# Glucose-1-phosphate adenylyltransferase: an antibody Fv, mutation by mutation

Target, glucose-1-phosphate adenylyltransferase from Pentapetalae: MMPKYMQDTMMLGADYYETDAEVASLLAEGRVPIGIGENTKIKDCIIDKNARIGKNVVIANSAGIQEADRSLEGFYIRSGVTIILKNSVIQDGFVI
Starting antibody, heavy and light variable domains, each numbered sequentially: VH: EVKLLESGPGLVQPSQTLSLTCTVSGFFDPQYAFSWVRQPPGKGLEWIAAILYYGNTRYNSALKSRLSINRDTSKSQVFLKMNSLQTEDTAIYFCTRSKPNSIFDYWGPGTMVTVSS VL: DIQMTQSPPSLSASLGDKVTITCQASQDINPGVAWYQQKPGKAPRQLIRYTDTLQLGTPSRFSGSGSGRDFSFSISNVASEDIASYYCLQYYSEATFGAGTKLEIK

A model of the two together, with the target as the first chain:
């Protein structure tokens, strides 16, 4: 199991959890479970409730973007901080 | 296989409220977002509104005061209302879907709306 | 508000030509643009996402490139089925399409 790395990041948690069987079913369908997938690296982020962040995701804002409204993709950037919206999905391998 | 089909009134009068329905057939994944995009005859594409995962809404800031987007997951439908119609609102209205990593990747065939006296 | 200046507004090509369409954003954008093809009387179809990533089913003669504010879309070996209007899209701040480029075969 590859570790996940988070730096300067706040998680607001979840309203419910998914059982191991539910997680396995979601993964078999190519969907993303609640939480943060393996080998994902996150920096300077606020993660709202029930966010579904996949495997091998990078949330680093390497371009140093100060403001963005990418809510159609499930996130904002405000003052350089990435804000992952409640109930949003960030697919495996996505880079912010 | 997902398919999107728009339906609406066709012809409406100025000042009336437009009501459009997008019916989603096939797999209705709560991880999809849906948008409305319009195209006046002979002109380009303009994004209007989106409904995201679990009901969050977004609107084109220039049109926001006149818009409402909603969905009914039990009927697999997405709805657009636009108040105070003007002739400039004459357009083909498209329903389009977004996946988490692909914006507007599937489109319905569109429905023509003519705003005329 | 981010404006997308798409050039040229229309383009006439011979079969087999290479054509290039550009979009310039009013500010730097990230991760880039998507490109759409709209044949007459049809809905748009996404060809490219994230500047250069081909969607499944997009022929390899289509390509995209760019960064910052400046983005390009090219069709090599233009074919008759490529007669369409082409649009770039940014979604870095809301969603804004370029004005479109109409491609004709002469």
């Amino acid at each position: 199991m590859m570790p996940k790395y988070m730096q300067d990041t706040m998680m607001l948690g979840a309203d419910y959890y998914e059982t191991d069987a539910e997680v396995a079913s979601l993964l078999a369908e190519g969907r993303v479970p609640i939480g943060i997938g393996e080998n994902t690296k996150i920096k300077d982020c606020i993660i709202d409730k029930n966010a579904r962040i996949g495997k091998n995701v990078v949330i680093a804002n390497s371009a140093g973007i100060q403001e963005a409204d990418r809510s159609l993709e499930g996130f904002y950037i405000r003052s350089g901080v990435t804000i992952i919206l409640k109930n949003s999905v960030i697919q495996d391998g996505f880079v912010i | 296989e997902v398919k999107l089909l728009e339906s609406g009134p066709g012809l409406v009068q100025p000042s009336q409220t437009l009501s459009l329905t997008c019916t989603v057939s096939g797999f209705f994944d709560p991880q999809y977002a849906f948008s409305w995009v319009r195209q006046p005859p002979g002109k380009g594409l303009e994004w209007i509104a989106a409904i995201l995962y679990y009901g969050n809404t977004r609107y084109n800031s220039a049109l926001k005061s006149r818009l409402s987007i909603n969905r009914d997951t039990s009927k697999s439908q997405v709805f657009l209302k636009m108040n105070s119609l003007q002739t400039e609102d004459t357009a083909i209205y498209f329903c389009t879907r977004s996946k988490p990593n692909s914006i507007f990747d599937y489109w319905g065939p569109g429905t023509m709306v003519t705003v005329s006296s | 508000d981010i404006q997308m200046t798409q050039s040229p507004p229309s383009l006439s090509a011979s079969l087999g030509d290479k054509v290039t369409i550009t979009c310039q954003a009013s500010q730097d954008i990230n991760p880039g643009v998507a490109w759409y093809q709209q044949k007459p009387g049809k809905a748009p179809r996404q060809l490219i996402r994230y500047t250069d990533t081909l969607q499944l089913g997009t022929p390899s003669r289509f390509s995209g490139s760019g960064s910052g504010r400046d983005f390009s879309f090219s069709i090599s070996n233009v074919a008759s089925e490529d007669i369409a209007s082409y649009y770039c899209l940014q979604y870095y701040s809301e969603a804004t399409f370029g004005a479109g480029t109409k491609l004709e075969i002469k």

The structures and rankings here are all computed: they are a prediction model's reasonable guesses about binding, and none has been measured.

## 1. Heavy K99R and N101G, light N30Y

The starting antibody is the first template. What happens when heavy CDR-H3 takes K99R and N101G while light CDR-L1 takes N30Y?

The variant ranks higher than the template and replaces it. Heavy Lys99 has no lasting contact with the target, and Arg99 adds only a light touch on target Glu73 and Gln91. Heavy Asn101 gives up its contacts with target Gln91 and Phe94, but the backbone of Gly101 hydrogen-bonds to Glu73. Light Asn30 rests on target Ile65; Tyr30 covers Ile65 and Arg70, probably because its aromatic ring offers more surface. The three mutations arrive together, so none earns the credit alone.

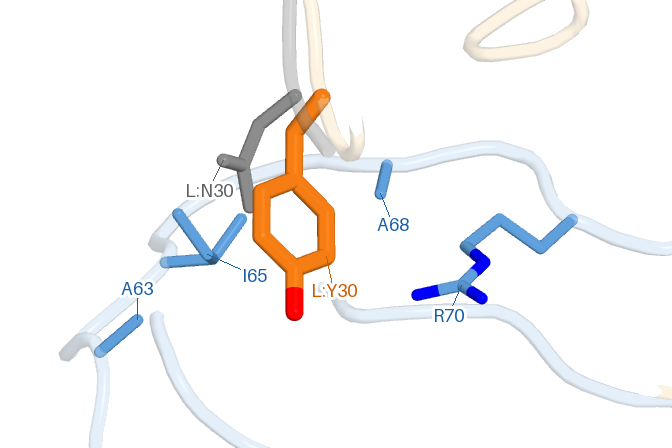
Light N30Y with the old binder laid onto the new pose, old side chain gray, new one orange, and target Ala63, Ile65, Ala68 and Arg70 in blue. Dashes in these pictures mark polar contacts in a single prediction; a bond that most other predictions lack is treated as absent in the text.

## 2. Heavy R58M, light Y30R

Heavy R58M changes CDR-H2, and light Y30R revisits the CDR-L1 position just altered. How does the pair compare with the new template?

It ranks far worse, and the template stays. In the template, heavy Arg58 forms a salt bridge with target Asp69 and a hydrogen bond to Ser71, while light Tyr30 lies against Ile65 and Arg70. The variant's predicted pose is too uncertain to read new contacts from. A likely factor is that uncharged methionine cannot replace arginine's salt bridge, though light Y30R may share the blame.

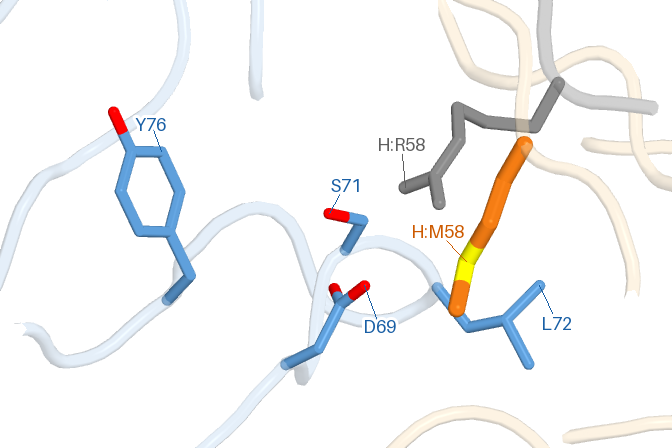
Heavy R58M, with target Asp69, Ser71, Leu72 and Tyr76.

## 3. Heavy Y53F and P100N

Heavy Y53F removes one hydroxyl group from CDR-H2, and P100N puts a polar side chain into CDR-H3. Where does this variant rank?

Better than the template, so both mutations are carried forward. Heavy Tyr53 has no lasting contact, whereas Phe53 lies against target Glu73, Gly74, Ser88 and Val89. Heavy Pro100 touches Glu73, Ile90, Gln91 and Phe94, with a backbone hydrogen bond to Gln91. The side chain of Asn100 instead hydrogen-bonds to the target backbone at Glu73, Val89 and Gln91, and still touches Ile90 and Phe94. Asparagine's side chain can make such bonds and proline's cannot, which plausibly helps. The separate shares stay unknown.

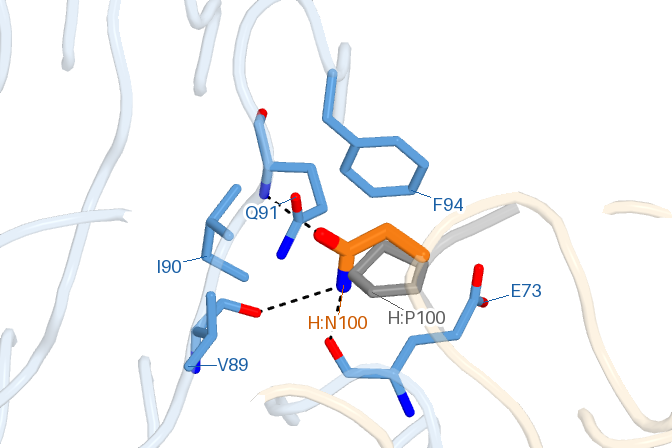
Heavy P100N, with target Glu73, Val89, Ile90, Gln91 and Phe94.

## 4. Heavy F28Y, light G32V, Y92N and E94G

One mutation falls in CDR-H1 and three in the light chain: G32V in CDR-L1, Y92N and E94G in CDR-L3. What do the four do together?

By the score, this variant is superior and becomes the template. Heavy Tyr28 keeps the backbone hydrogen bond to target Arg31 that Phe28 makes. Light Val32 gains contact with Arg70. Light Asn92 gives up the tyrosine side chain's contacts with Glu67 and Ala68 but keeps backbone pairing with Asp69. Light Glu94 only grazes Asp69, while Gly94 pairs with it through the backbone. Removing a negative charge beside Asp69 may help, but the four mutations are not separated.

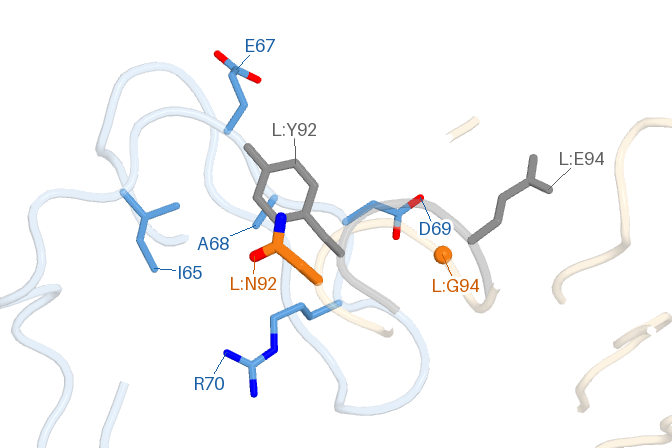
Light Y92N and E94G, with target Ile65, Glu67, Ala68, Asp69 and Arg70.

## 5. Heavy P30G, S35I and Y54M, light Y30M

Do three heavy-chain mutations, P30G, S35I and Y54M, combine well with light Y30M?

The variant ranks worse, so the template is kept. Heavy Gly30 loses a slight touch on target Arg31, and Ile35 grazes Leu72 just as Ser35 does. Heavy Tyr54 lies against target Arg52 and Asn87; Met54 shifts to Lys86 and Asn87. Light Tyr30 now spans Ala63 and Ile65, and Met30 keeps only Ile65, perhaps for want of a broad ring. Heavy Tyr28 and Gln31 also lose contacts with Arg31, so the cause cannot be pinned down.

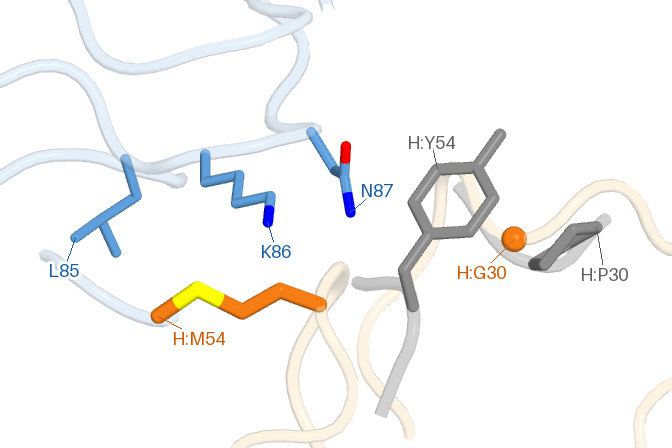
Heavy Y54M and P30G, with the old binder laid onto the new pose and target Leu85, Lys86 and Asn87.

## 6. Heavy Y54K and F104Q, light Y30D

What if three aromatic residues, heavy Tyr54, heavy Phe104 and light Tyr30, become Lys, Gln and Asp?

This variant ranks far lower, and the template stands. Heavy Lys54 finds a hydrogen bond to target Tyr16 and keeps contact with Asn87. Light Asp30 holds on to Ile65 but not Ala63. Heavy Phe104 rests on target Leu72, a contact Gln104 loses entirely; a polar side chain is probably a poor partner for that hydrophobic residue. Heavy Phe53 also leaves Glu73 and Gly74, so F104Q is a suspect rather than a proven cause.

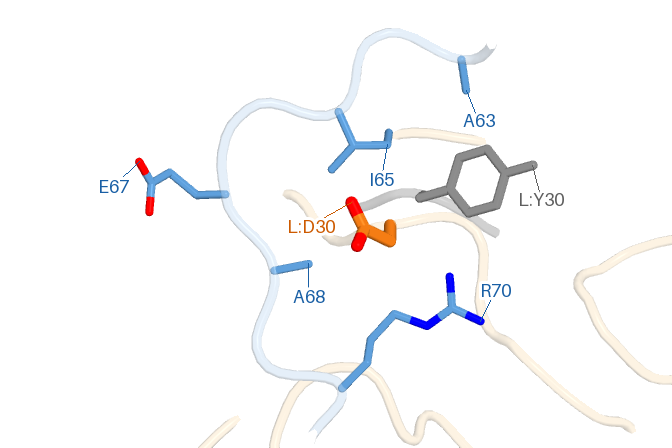
Light Y30D, with target Ala63, Ile65, Glu67, Ala68 and Arg70.

## 7. Heavy A33Y, light Y30R and G94P

Heavy A33Y enlarges a small CDR-H1 residue, light Y30R returns in a new setting, and light G94P alters CDR-L3. How does the trio fare?

It is far inferior by the score, and the template does not change. Heavy Tyr33 actually gains: it lies on target Leu72, and its side chain hydrogen-bonds to that residue's backbone. Light Pro94, however, loses the backbone pairing with Asp69 that Gly94 provides. Light Arg30 still touches Ile65 but sits close to target Arg70, where two positive charges should repel. Y30R has now appeared in two variants, both ranked far worse, each time in company.

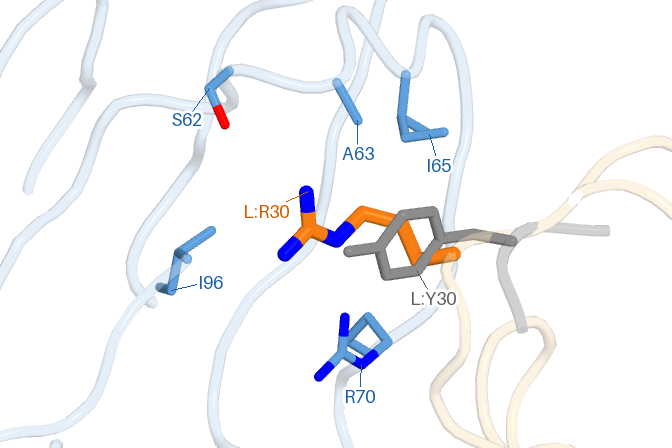
Light Y30R, with target Ser62, Ala63, Ile65, Arg70 and Ile96.

## 8. Heavy P30S, light Y50L

Heavy P30S is a small change in CDR-H1; light Y50L removes an aromatic ring from CDR-L2. Does the ranking move?

It does: the variant ranks worse, leaving the template in place. Heavy Ser30 grazes target Arg31 much as Pro30 does. Light Tyr50 lightly touches Arg70, Glu73 and Phe94, while Leu50 reaches only Arg70, perhaps because leucine is smaller and has no ring. The backbone hydrogen bond from heavy Tyr28 to Arg31 disappears as well.

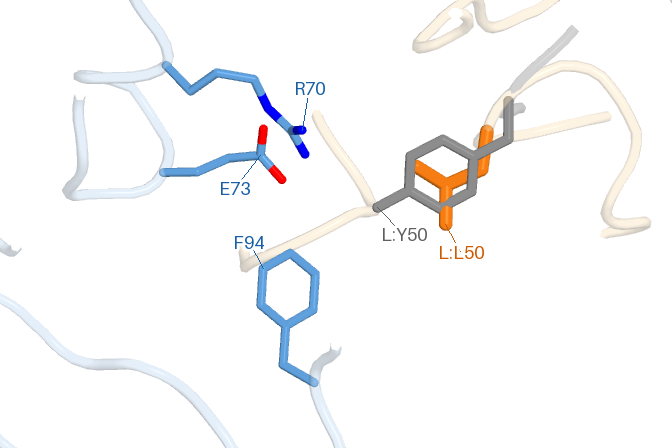
Light Y50L, with target Arg70, Glu73 and Phe94.

## 9. Heavy F104V, light Y50L

Light Y50L comes again, now beside heavy F104V in place of P30S. What does the new partner change?

The variant ranks far worse, a larger drop than the previous pair shows, and the template remains. Light Leu50 again reaches only target Arg70. Heavy Val104 loses the contact with Leu72 that Phe104 makes. Valine is hydrophobic too, so the likely shortfall is size. The comparison points towards F104V as the costlier mutation, without isolating it.

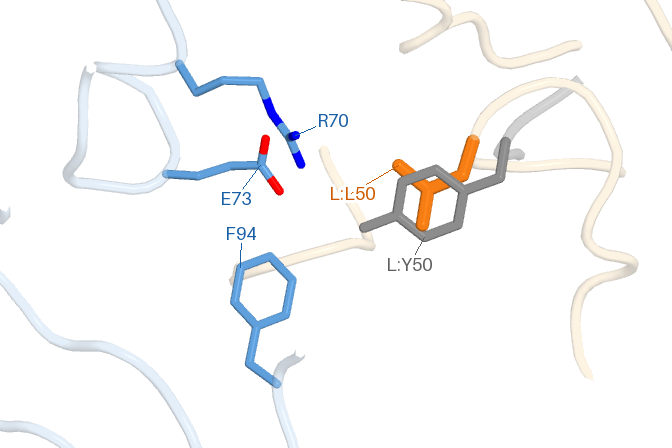
Light Y50L beside heavy F104V, with target Arg70, Glu73 and Phe94.

## 10. Heavy R99L and N100Y, light N92H

Can heavy CDR-H3 take R99L and N100Y while light CDR-L3 takes N92H?

The variant ranks lower, and the template is unchanged. Heavy Leu99 keeps Arg99's contact with target Gln91. Light His92 even gains, its side chain hydrogen-bonding to the backbone of Glu67 and touching Ala68. The visible loss is at heavy 100: Asn100 bonds to the target backbone at Glu73, Val89 and Gln91, but Tyr100 merely touches Gln91. The bulkier tyrosine probably fits this spot less well.

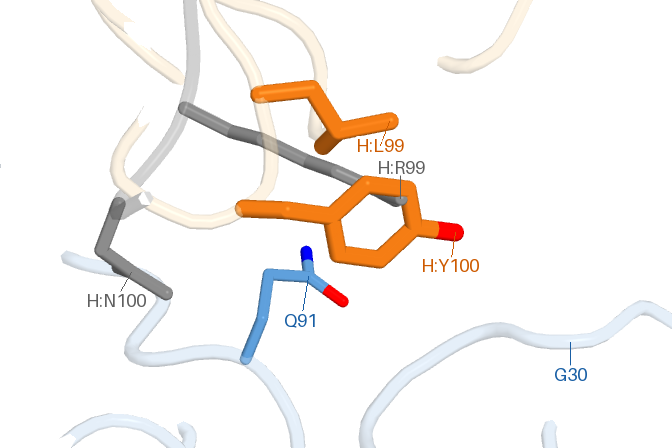
Heavy N100Y and R99L, with the old binder laid onto the new pose and target Gly30 and Gln91.

## 11. Light Y30I and N92W

Both mutations are in the light chain: Y30I in CDR-L1 and N92W in CDR-L3. Is a large ring at 92 a fair exchange for the one at 30?

Not by the score: the variant is inferior, and the template holds. Light Trp92 adds contacts with target Ile65, Glu67 and Ala68 and keeps the backbone pairing with Asp69. Light Ile30 retains Ile65 but loses Ala63. Across the interface, heavy Phe53 leaves Glu73 and Gly74, and heavy Phe104 leaves Leu72. Those distant losses may outweigh the local gain, though the contacts do not show what causes them.

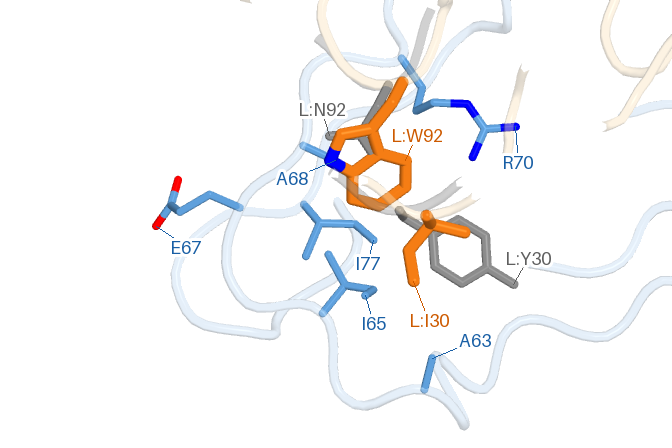
Light N92W and Y30I, with target Ala63, Ile65, Glu67, Ala68, Arg70 and Ile77.

## 12. Heavy Q31W and F53L, light Y91R

How does the template respond to heavy Q31W, heavy F53L and light Y91R?

It loses heavily: the variant ranks far worse and is set aside. Heavy Trp31 still touches target Arg31 and Val89 but drops Gln31's hydrogen bond to the backbone of Val32. Light Arg91 trades Glu73 for Leu72. Heavy Phe53 touches Glu73, Gly74, Ser88 and Val89, while Leu53 only brushes Asn87, plausibly because it is smaller and lacks the flat ring. Heavy Asp29 also loses its salt bridge with Arg31, so several losses coincide.

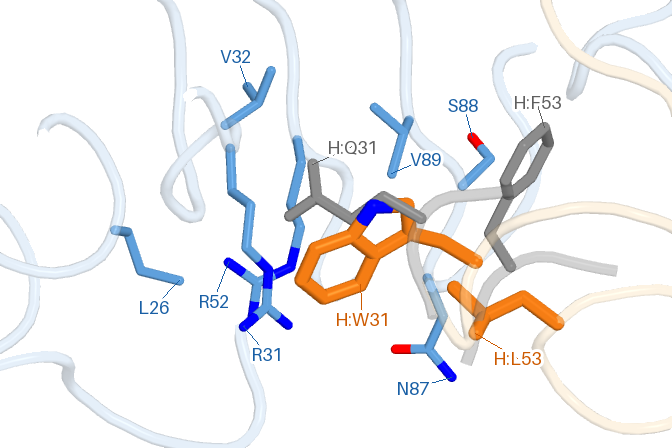
Heavy Q31W and F53L, with target Leu26, Arg31, Val32, Arg52, Asn87, Ser88 and Val89.

## 13. Heavy D29E and A50N

Heavy D29E keeps the charge and lengthens the side chain; A50N puts a polar residue in CDR-H2. Which way does the ranking go?

Neither way: the variant ranks about the same, and the template is retained. Heavy Glu29 loses Asp29's salt bridge with target Arg31, so keeping the charge does not keep the contact. Heavy Asn50 settles against Leu72, which Ala50 only grazes, and heavy Ser98 now touches Leu72 too. Gains and losses may simply cancel.

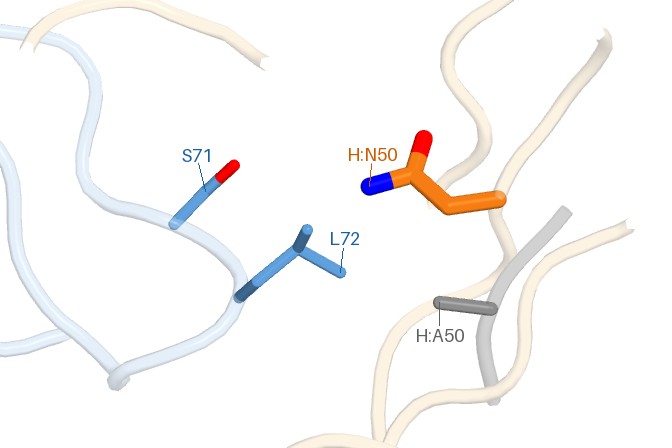
Heavy A50N, with target Ser71 and Leu72.

## 14. Heavy Q31D, light P31K

Heavy Q31D places a negative charge in CDR-H1, and light P31K a positive one in CDR-L1. What is the result?

The variant ranks better and becomes the template. Heavy Asp31 forms a salt bridge with target Arg31 and still touches Val89, although Gln31's bond to the backbone of Val32 goes. Heavy Asp29 gives up its own salt bridge with Arg31, so the partnership passes from one aspartate to the other. Opposite charges make Asp31 a sensible match. Light residue 31 has no lasting contact before or after, which makes Q31D the likelier contributor, though it is not tested alone.

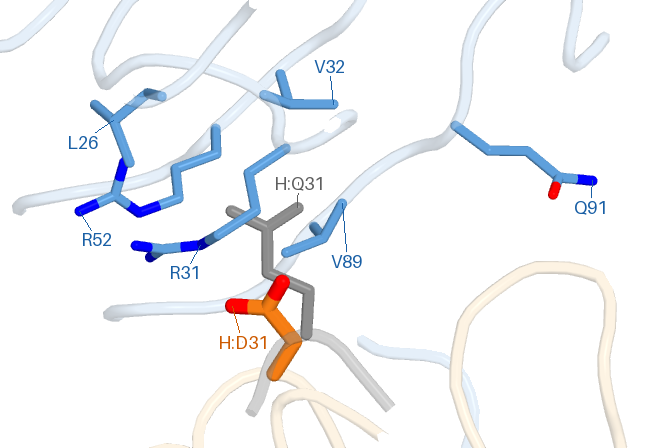
Heavy Q31D, with target Leu26, Arg31, Val32, Arg52, Val89 and Gln91.

## 15. Heavy D29L, N100Q and S102R

With heavy Asp29 now free of lasting contacts, what do D29L, N100Q and S102R do?

The score barely separates this variant from the template, which stays. Heavy Leu29 makes no more contact than Asp29. Heavy Gln100 keeps the backbone pairing with target Glu73 and the side-chain bond to the backbone of Gln91, and adds contact with Phe75. Heavy Arg102 gains a hydrogen bond to Gln91. Against that, heavy Arg58 loses its salt bridge with Asp69 and its bond to Ser71, which may offset the gains.

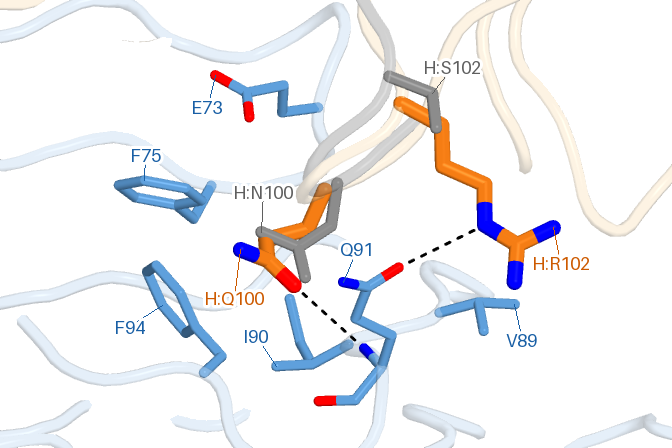
Heavy N100Q and S102R, with target Glu73, Phe75, Val89, Ile90, Gln91 and Phe94.

## The best design

The overall best is the variant from section 14, which also carries the mutations of sections 1, 3 and 4. It ranks far higher than the starting antibody, and its predicted interface is confident.

Best design, heavy and light variable domains: VH: EVKLLESGPGLVQPSQTLSLTCTVSGFYDPDYAFSWVRQPPGKGLEWIAAILFYGNTRYNSALKSRLSINRDTSKSQVFLKMNSLQTEDTAIYFCTRSRNGSIFDYWGPGTMVTVSS VL: DIQMTQSPPSLSASLGDKVTITCQASQDIYKVVAWYQQKPGKAPRQLIRYTDTLQLGTPSRFSGSGSGRDFSFSISNVASEDIASYYCLQYNSGATFGAGTKLEIK

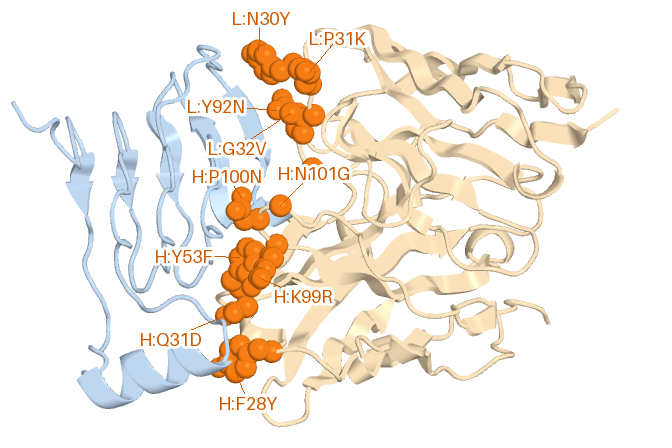
The whole final complex, target pale blue and binder pale orange, with side chains that differ from the start as orange spheres.

## What this target wants from a binder

The predictions favor a heavy chain that matches the target's charges and covers its hydrophobic patch. Near target Arg31, an aspartate at heavy 31 suits; heavy 29 then seems tolerant. Arg58 pairs with Asp69 and Ser71, and its one replacement ranks far worse, in company. Heavy 53 favors phenylalanine over leucine. Heavy 104 also favors phenylalanine, against Leu72: both Gln and Val there appear in variants ranked far worse. Heavy 100 wants a compact polar side chain that can bond to the target backbone; Asn and Gln rank alike, while Tyr sits in a lower-ranked variant.

In the light chain, tyrosine is favored at 30, where Arg, Met, Asp and Ile all come in lower-ranked variants, and at 50, where Leu does so twice. Positions 92 and 94 serve mainly through backbone pairing with Asp69, so extra bulk at 92 is no evident advantage and proline at 94 is a risk. Also best avoided is positive charge near target Arg70. Since every variant combines mutations, these are leanings, not isolated effects.